# Mutating a nanobody against Avd

The target is the bacterial diversity-generating retroelement protein Avd: MSNKEIKIIPVLYDLILWYSPKISQYPKKFKYTIGDRITNSMLEILETVIEAKYSSDQKSDFLRKANLHLEKLRFLVRLSKDLQCISIKSFEYAANKINEIGRMIGGWEKYSRQKENGQKI

The starting binder is a nanobody, numbered sequentially along its chain: EVQLVESGGGLVQAGDSLRLSCTASGRTDLTGTMAWFRQAPGKEREFVSVIDLEDGETDYADSVRGRFSISADSAKNTVYLQMNSLKPEDTAVYYCAVDENPFYTPTSDEEEYDHWGQGTQVTVSS

Predicted structure:
């Protein structure tokens, strides 16, 4: 087990902490539908990145899975803005953080694939 | 395999400055984290400084903070340690080390570094 911290985890954890109160403010008709889906997506990304951290030979597979959850999150956050569940300013902040996390996941996936003999046959 | 070569060590007087270099060669560009460690005779190796090659973040042991400065020149695959206001207590063999994984944060834990140089001697006389 590495003693280093994964750079993605603090950024994602802070996004979860920042976003969760926003969901509490969603209109009731969206809170337990779209809001719950956002919460689940953020937790899935976090859990999958943690699995990648501890995988010895399947990091790239876990990171691809995390990236798919991130794409789902991106859409749900935009939908929340379009349904006026969050302000445009909150949407822009969240979108910027999602993009930052996406660059980290994508870069780490590529790096891990190379180390795992990720050259395609 | 990356190979690290330290240079710039020598004998100096207390209060002097010295600049160490660590040049990487081999099959990959420098990525991730580079650190300086030092070992005085009869003591355990200790952390000196670290730089994150991806974003330029640096950190220092308290004993050198404000006197030492770490920097990198990616075009030359080289990391520098500028050592100012040297003290006899700074006498040691200085090692550079690298962890090439750019997705982890810098660490002062020597066990996390995979590749090490052979070291360069710095001697500071009174």
């Amino acid at each position: 087990m590495s003693n280093k911290e994964i750079k993605i985890i603090p950024v994602l954890y802070d996004l979860i902490l920042w976003y969760s109160p926003k969901i509490s403010q969603y209109p009731k008709k969206f809170k337990y539908t779209i809001g719950d889906r956002i919460t689940n997506s953020m937790l899935e990304i976090l859990e999958t990145v943690i699995e990648a951290k501890y995988s010895s030979d399947q990091k790239s597979d876990f990171l691809r899975k995390a990236n798919l959850h991130l794409e789902k999150l991106r859409f749900l956050v935009r939908l929340s803005k379009d349904l006026q569940c969050i302000s445009i300013k909150s949407f822009e902040y969240a979108a910027n953080k999602i993009n930052e996390i996406g660059r980290m996941i994508g870069g780490w996936e590529k790096y891990s694939r190379q180390k795992e003999n990720g050259q395609k046959i | 395999e990356v190979q690290l070569v330290e240079s710039g060590g020598g004998l100096v007087q207390a209060g002097d400055s010295l600049r160490l270099s660590c040049t990487a060669s081999g099959r990959t560009d420098l990525t991730g984290t580079m650190a300086w460690f030092r070992q005085a005779p009869g003591k355990e190796r200790e952390f000196v400084s670290v730089i994150d090659l991806e974003d330029g973040e640096t950190d220092y042991a308290d004993s050198v903070r404000g006197r030492f400065s770490i920097s990198a020149d990616s075009a030359k695959n080289t990391v520098y340690l500028q050592m100012n206001s040297l003290k006899p207590e700074d006498t040691a063999v200085y090692y550079c080390a690298v962890d090439e994984n750019p997705f982890y944060t810098p660490t002062s834990d020597e066990e996390e570094y995979d590749h090490w140089g052979q070291g360069t001697q710095v001697t500071v006389s009174s």

The binder's CDR3 loop lies along the target's lysine-rich N-terminal segment and against a helix bearing target Gly107, Trp108 and Tyr111. All structures and outcomes here are computed, and none is measured. Each variant is compared with the baseline, the best design so far, and mutations always refer to the binder.

## 1. D99Q and N101V

In CDR3, Asp99 forms a salt bridge with target Lys4, and Asn101 rests against target Tyr111. What verdict describes this variant's binding consequence?

Prediction: Decline. No reliable pose emerges. Neutral glutamine cannot keep the salt bridge, a plausible cause, though valine may contribute.

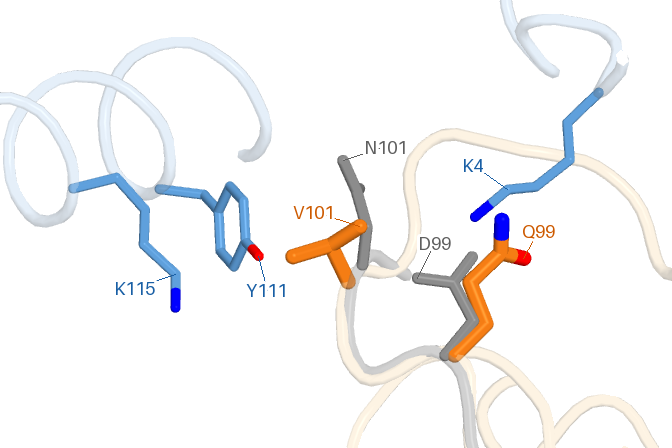
D99Q and N101V, overlaid on the earlier pose near target Lys4 and Tyr111, with old side chains gray, new ones orange and target residues blue. In every panel, a dashed line is a polar contact in that particular model; the description keeps to bonds found in a majority of the models.

## 2. N101R and F103I

Asn101 touches target Tyr111, while Phe103 lies against target Gly107, Trp108 and Tyr111 and pairs backbones with Lys7. Do these mutations raise binding?

Prediction: They don't; they lower it. The binder's placement becomes uncertain. Losing the aromatic ring or adding positive charge near the target's lysines could be responsible.

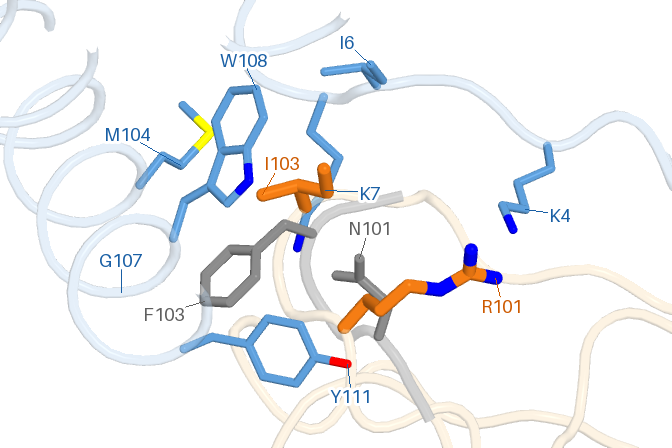
N101R and F103I near target Gly107, Trp108 and Tyr111.

## 3. D52Q and N101L

CDR2's Asp52 forms a salt bridge with target Lys7, and Asn101 contacts target Tyr111. Does this variant outperform the baseline?

Prediction: No, they perform alike, so the baseline stays. Leu101 keeps the tyrosine contact, while Gln52 only grazes Lys7. Binder Asp55 and Glu57 take over pairing with that lysine, perhaps offsetting this loss and Phe103's departure from target Trp108 and Tyr111.

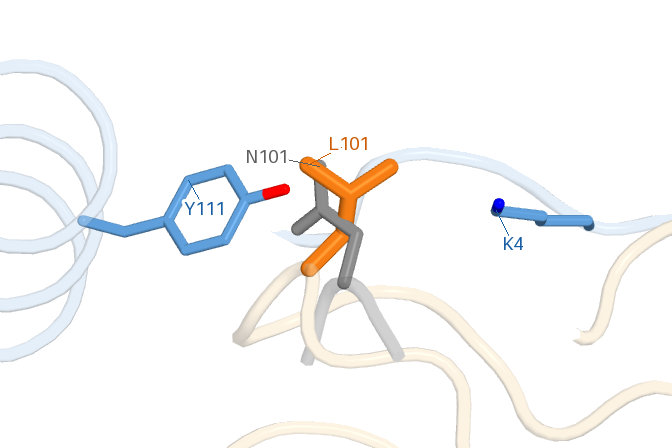
N101L near target Lys4 and Tyr111.

## 4. F103Y and Y104L

Phe103 sits on the target helix, and Tyr104 lies along target Lys4, Glu5 and Ile6. What do these mutations do to binding?

Prediction: They enhance it, and both enter the baseline. Tyr103 retains target Lys7, Gly107 and Trp108 but leaves Tyr111. Leu104 trades target Glu5 for Trp108, and may fit the hydrophobic surface of Ile6 and Trp108 better. Neither mutation can be credited separately.

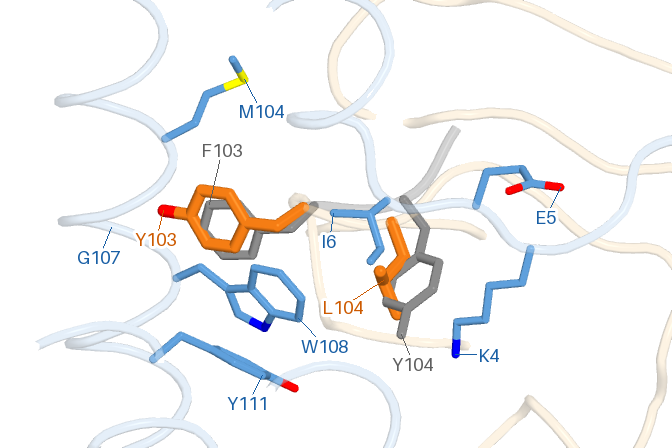
F103Y and Y104L near target Ile6, Gly107 and Trp108.

## 5. N101D

Asn101 borders target Tyr111. Will the variant bind worse?

Prediction: No, better, and Asp101 is carried forward. It nestles against target Trp108 and Tyr111 and hydrogen-bonds to both, using its backbone for the tyrosine. Binder Pro102 also gains contact with Tyr111. A carboxylate is a strong hydrogen-bond acceptor, which probably suits the tryptophan's ring NH.

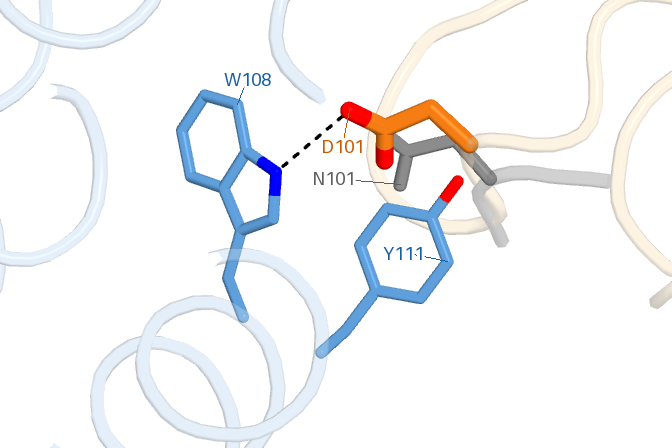
N101D with target Trp108 and Tyr111.

## 6. R27H, T105Q and S108A

CDR1's Arg27 sits near the like-charged target Lys115. Thr105 hydrogen-bonds to target Glu5's backbone through both its backbone and its side chain, and Ser108 touches target Met1. Does this variant strengthen or weaken binding?

Prediction: It weakens it. His27 and Ala108 make no lasting contact, Gln105 loses the side-chain hydrogen bond, and binder Glu112 loses its bonds to target Lys4. These losses seem to outweigh any relief from repulsion.

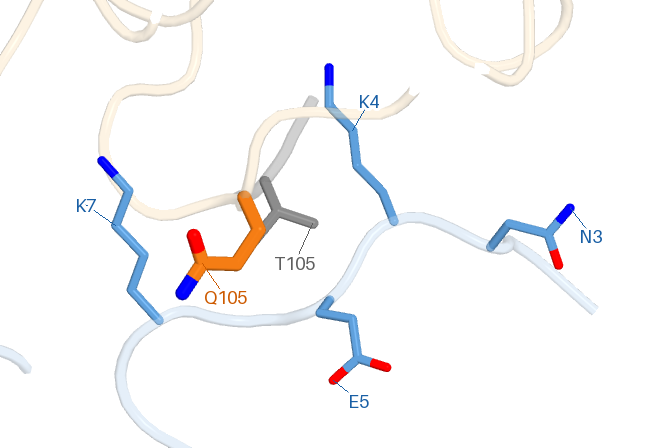
T105Q near target Lys4, Glu5 and Lys7.

## 7. E100K, L104K and P106G

Glu100 forms a salt bridge with target Lys115, Leu104 contacts target Lys4, Ile6 and Trp108, and Pro106 skims the N-terminal segment. What happens to binding?

Prediction: Decline, and a large one, with no dependable pose. Likely liabilities include a charge reversal beside Lys115, a charge on a hydrophobic patch and a loop loosened by glycine.

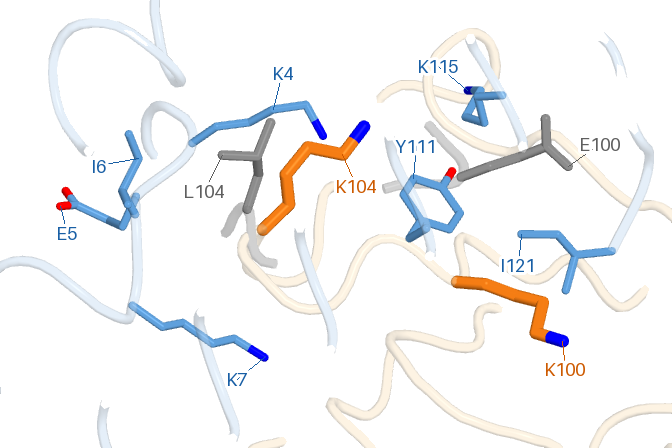
E100K and L104K near target Lys4, Ile6 and Lys115.

## 8. D101S and T105H

Asp101 hydrogen-bonds to target Trp108, and Thr105 to target Glu5's backbone. Does this pair raise binding?

Prediction: It doesn't; it lowers it sharply. The complex cannot be placed confidently. Serine may be too short to replace aspartate, and histidine too bulky for threonine's place.

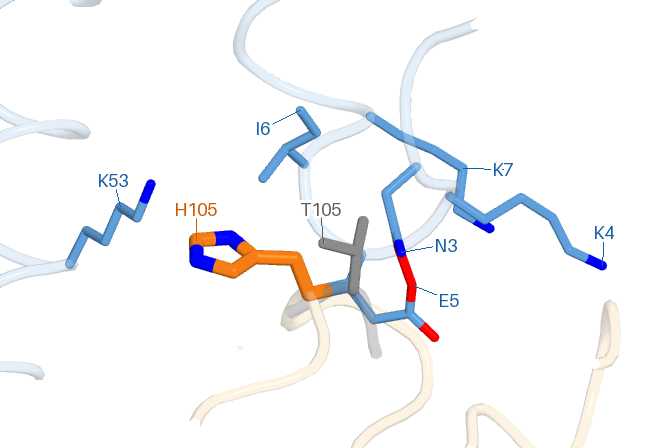
T105H near target Lys4, Glu5 and Lys7.

## 9. D59T and T107N

CDR2's Asp59 brushes target Met1, and CDR3's Thr107 leans on target Lys4. Does this variant beat the baseline?

Prediction: No, it underperforms badly and finds no convincing pose. These modest starting contacts do not explain so large a drop.

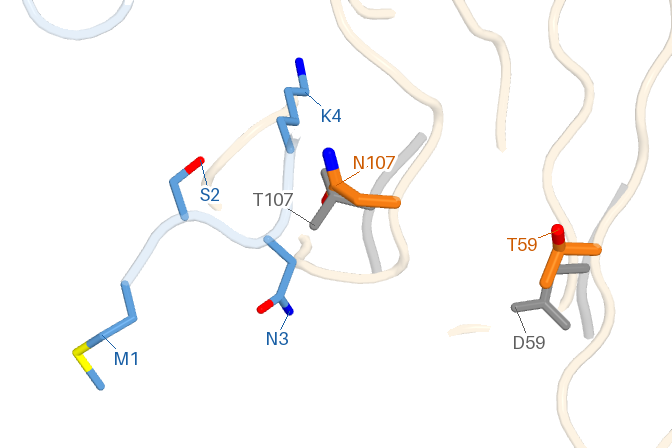
D59T and T107N near target Met1 through Lys4.

## 10. T107A and D109N

Thr107 touches target Lys4, while Asp109 has no stable contact in this baseline. How do these mutations affect binding?

Prediction: They enhance it, and both are kept. Ala107 contacts target Asn3 and Lys4. Asn109 touches target Met1, pairs backbones with Ser2 and hydrogen-bonds to Asn3. Binder Ser108 also gains bonds to Ser2, although Asp101 loses its bond to target Tyr111. Together, the mutations may let the two backbones settle closer.

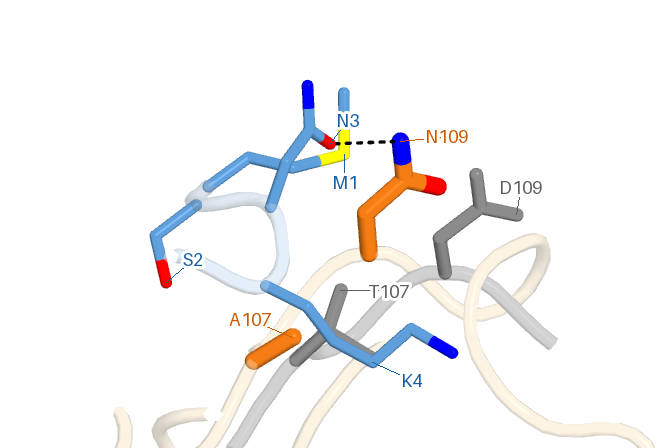
T107A and D109N with target Met1 through Lys4.

## 11. E112L

CDR3's Glu112 lies against target Asn3 and Lys4, with a backbone hydrogen bond to the lysine. Is binding going to be worse?

Prediction: Yes, far worse, with no trustworthy pose. Leucine could in principle keep a backbone bond, so the glutamate side chain itself probably matters in this polar, positive setting.

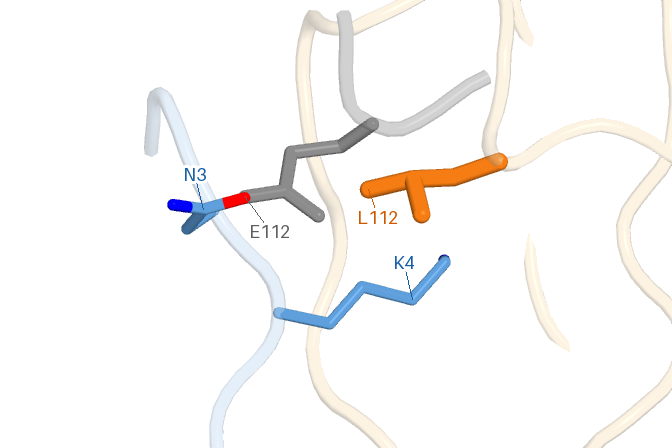
E112L near target Asn3 and Lys4.

## 12. P106I

Pro106 only skirts target Ser2 and Asn3. Does isoleucine strengthen or weaken binding?

Prediction: Neither; binding stays about the same, and the baseline is unchanged. Ile106 grazes target Asn3 and Lys4, and Asp101 regains its bond to target Tyr111. Position 106 seems too peripheral for this swap to matter.

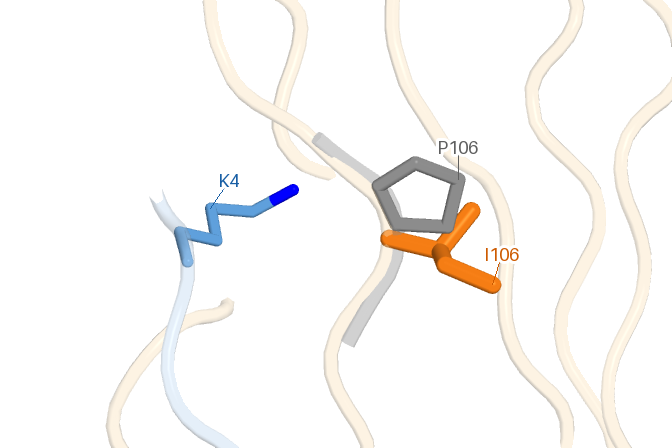
P106I near target Lys4.

## 13. S108T, N109D and E112D

Ser108 makes a network of hydrogen bonds with target Ser2, Asn109 engages target Met1 through Asn3, and Glu112 contacts target Asn3 and Lys4. Which word describes the effect on binding?

Prediction: Decline, a steep one. Thr108 bonds to Asn3 instead, Asp109 hardly reaches the target, and Asp112 shifts toward Ser2. Each change is conservative, but together they undo the backbone pairing with Ser2, which likely explains the drop.

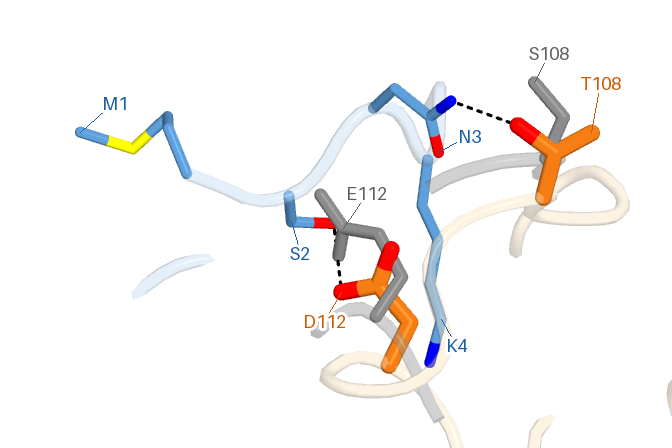
S108T and E112D near target Ser2, Asn3 and Lys4.

## 14. T33S, P106I and D114E

CDR1's Thr33 and CDR3's Asp114 have no steady partners, and Pro106 remains at the interface's edge. Does this combination raise binding?

Prediction: It does, and all three join the baseline. Ser33 hydrogen-bonds to target Lys4, which also gains contacts from binder Thr105 and Tyr113. The longer Glu114 reaches target Lys115 for a salt bridge. Ile106 stays marginal and was neutral alone, so the other two are likelier contributors.

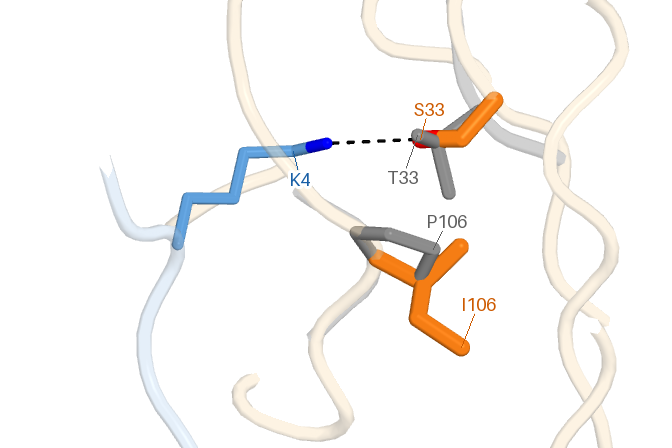
T33S and P106I near target Lys4.

## 15. D29R and E111N

Neither CDR1's Asp29 nor CDR3's Glu111 makes a consistent target contact. Does this variant outperform the baseline?

Prediction: Yes, it does, and both mutations are retained. Neither new residue engages the target steadily, so contacts leave the gain unexplained.

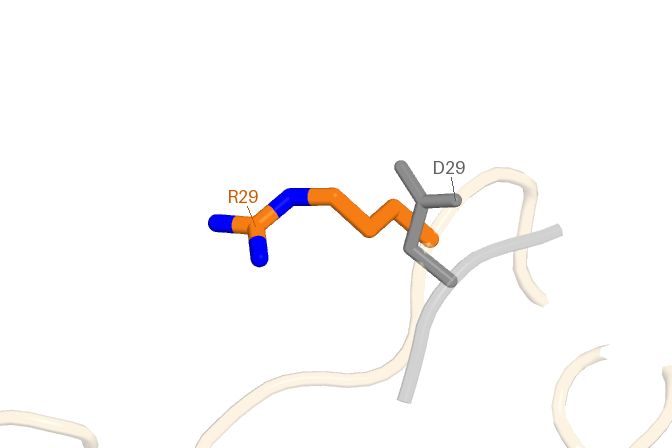
D29R, with no target residue close enough to draw.

## 16. E54S, N109Y and E114K

CDR2's Glu54 grazes target Lys7, Asn109 hydrogen-bonds to target Ser2 and Asn3, and Glu114 pairs with target Lys115. What do these mutations do to binding?

Prediction: They impair it greatly. Ser54 gains a hydrogen bond to Lys7, but Tyr109 loses the one to Asn3, and binder Ser108 loses some bonds to Ser2. Lys114 leaves the target, though binder Glu100 picks up Lys115. Crowding by tyrosine and the charge reversal are both plausible causes.

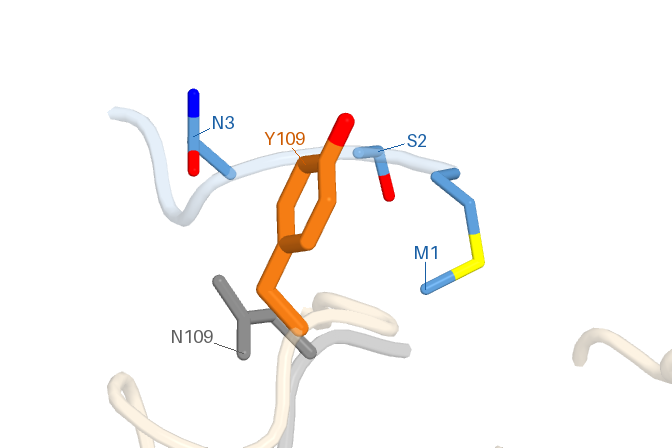
N109Y with target Met1, Ser2 and Asn3.

## 17. E54D, I106T and E112D

Glu54 brushes target Lys7, Ile106 skims target Asn3 and Lys4, and Glu112 hydrogen-bonds to Lys4's backbone. Will this variant bind worse?

Prediction: Yes, much worse. Asp54 and Thr106 remain peripheral. Asp112 bonds to target Ser2 and Asn3 instead, while binder Ser33, Asp99 and Thr105 each lose a Lys4 contact. The shorter acid may disturb the arrangement around that lysine, though it is never tested alone.

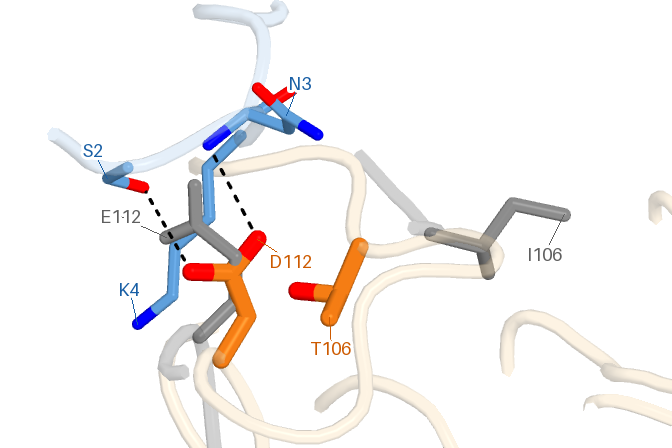
I106T and E112D near target Ser2, Asn3 and Lys4.

## 18. D101V, Y103R and S108D

Asp101 bonds to target Trp108 and Tyr111, Tyr103 covers target Met104, Gly107 and Trp108, and Ser108 bonds to target Ser2. Does this variant strengthen or weaken binding?

Prediction: It weakens it severely, and no credible pose remains. Removing a carboxylate, an aromatic ring and a hydroxyl probably disrupts both the helix and N-terminal contacts.

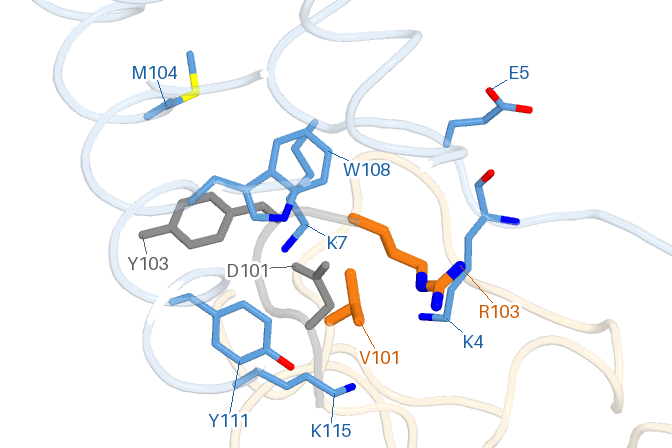
D101V and Y103R, overlaid on the earlier pose near target Met104, Trp108 and Tyr111.

## What Avd wants from a binder

Variant 15 is the best overall, with a confidently modelled interface and predicted binding far better than the start's. It carries D29R, T33S, N101D, F103Y, Y104L, P106I, T107A, D109N, E111N and D114E.

Its sequence is: EVQLVESGGGLVQAGDSLRLSCTASGRTRLTGSMAWFRQAPGKEREFVSVIDLEDGETDYADSVRGRFSISADSAKNTVYLQMNSLKPEDTAVYYCAVDEDPYLTIASNENEYEHWGQGTQVTVSS

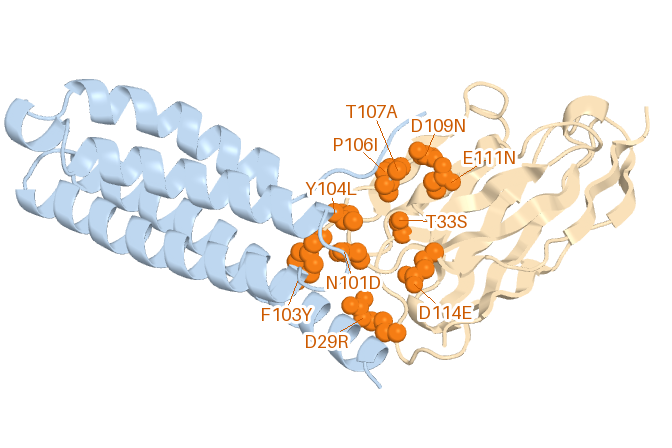
The final complex, with the target pale blue, the binder pale orange and changed side chains as orange spheres.

The predictions favor a CDR3 that pairs with the target's N-terminal backbone, using small or polar residues at binder Thr105, Ala107, Ser108 and Asn109. Against the helix, they favor a hydrogen-bond acceptor at Asp101, an aromatic ring at Tyr103 and an aliphatic side chain at Leu104.

They also favor acids facing the target's lysines: binder Asp99 and Glu112 at Lys4, with help from Ser33, binder Asp52 or a neighboring acid at Lys7, and binder Glu114 at Lys115.

The clearest change to avoid is leucine at binder position 112. On evidence from combined mutations, the predictions also disfavor shortening Glu112, enlarging Thr105, replacing Ser108, removing the ring at 103 and placing positive charges within the interface.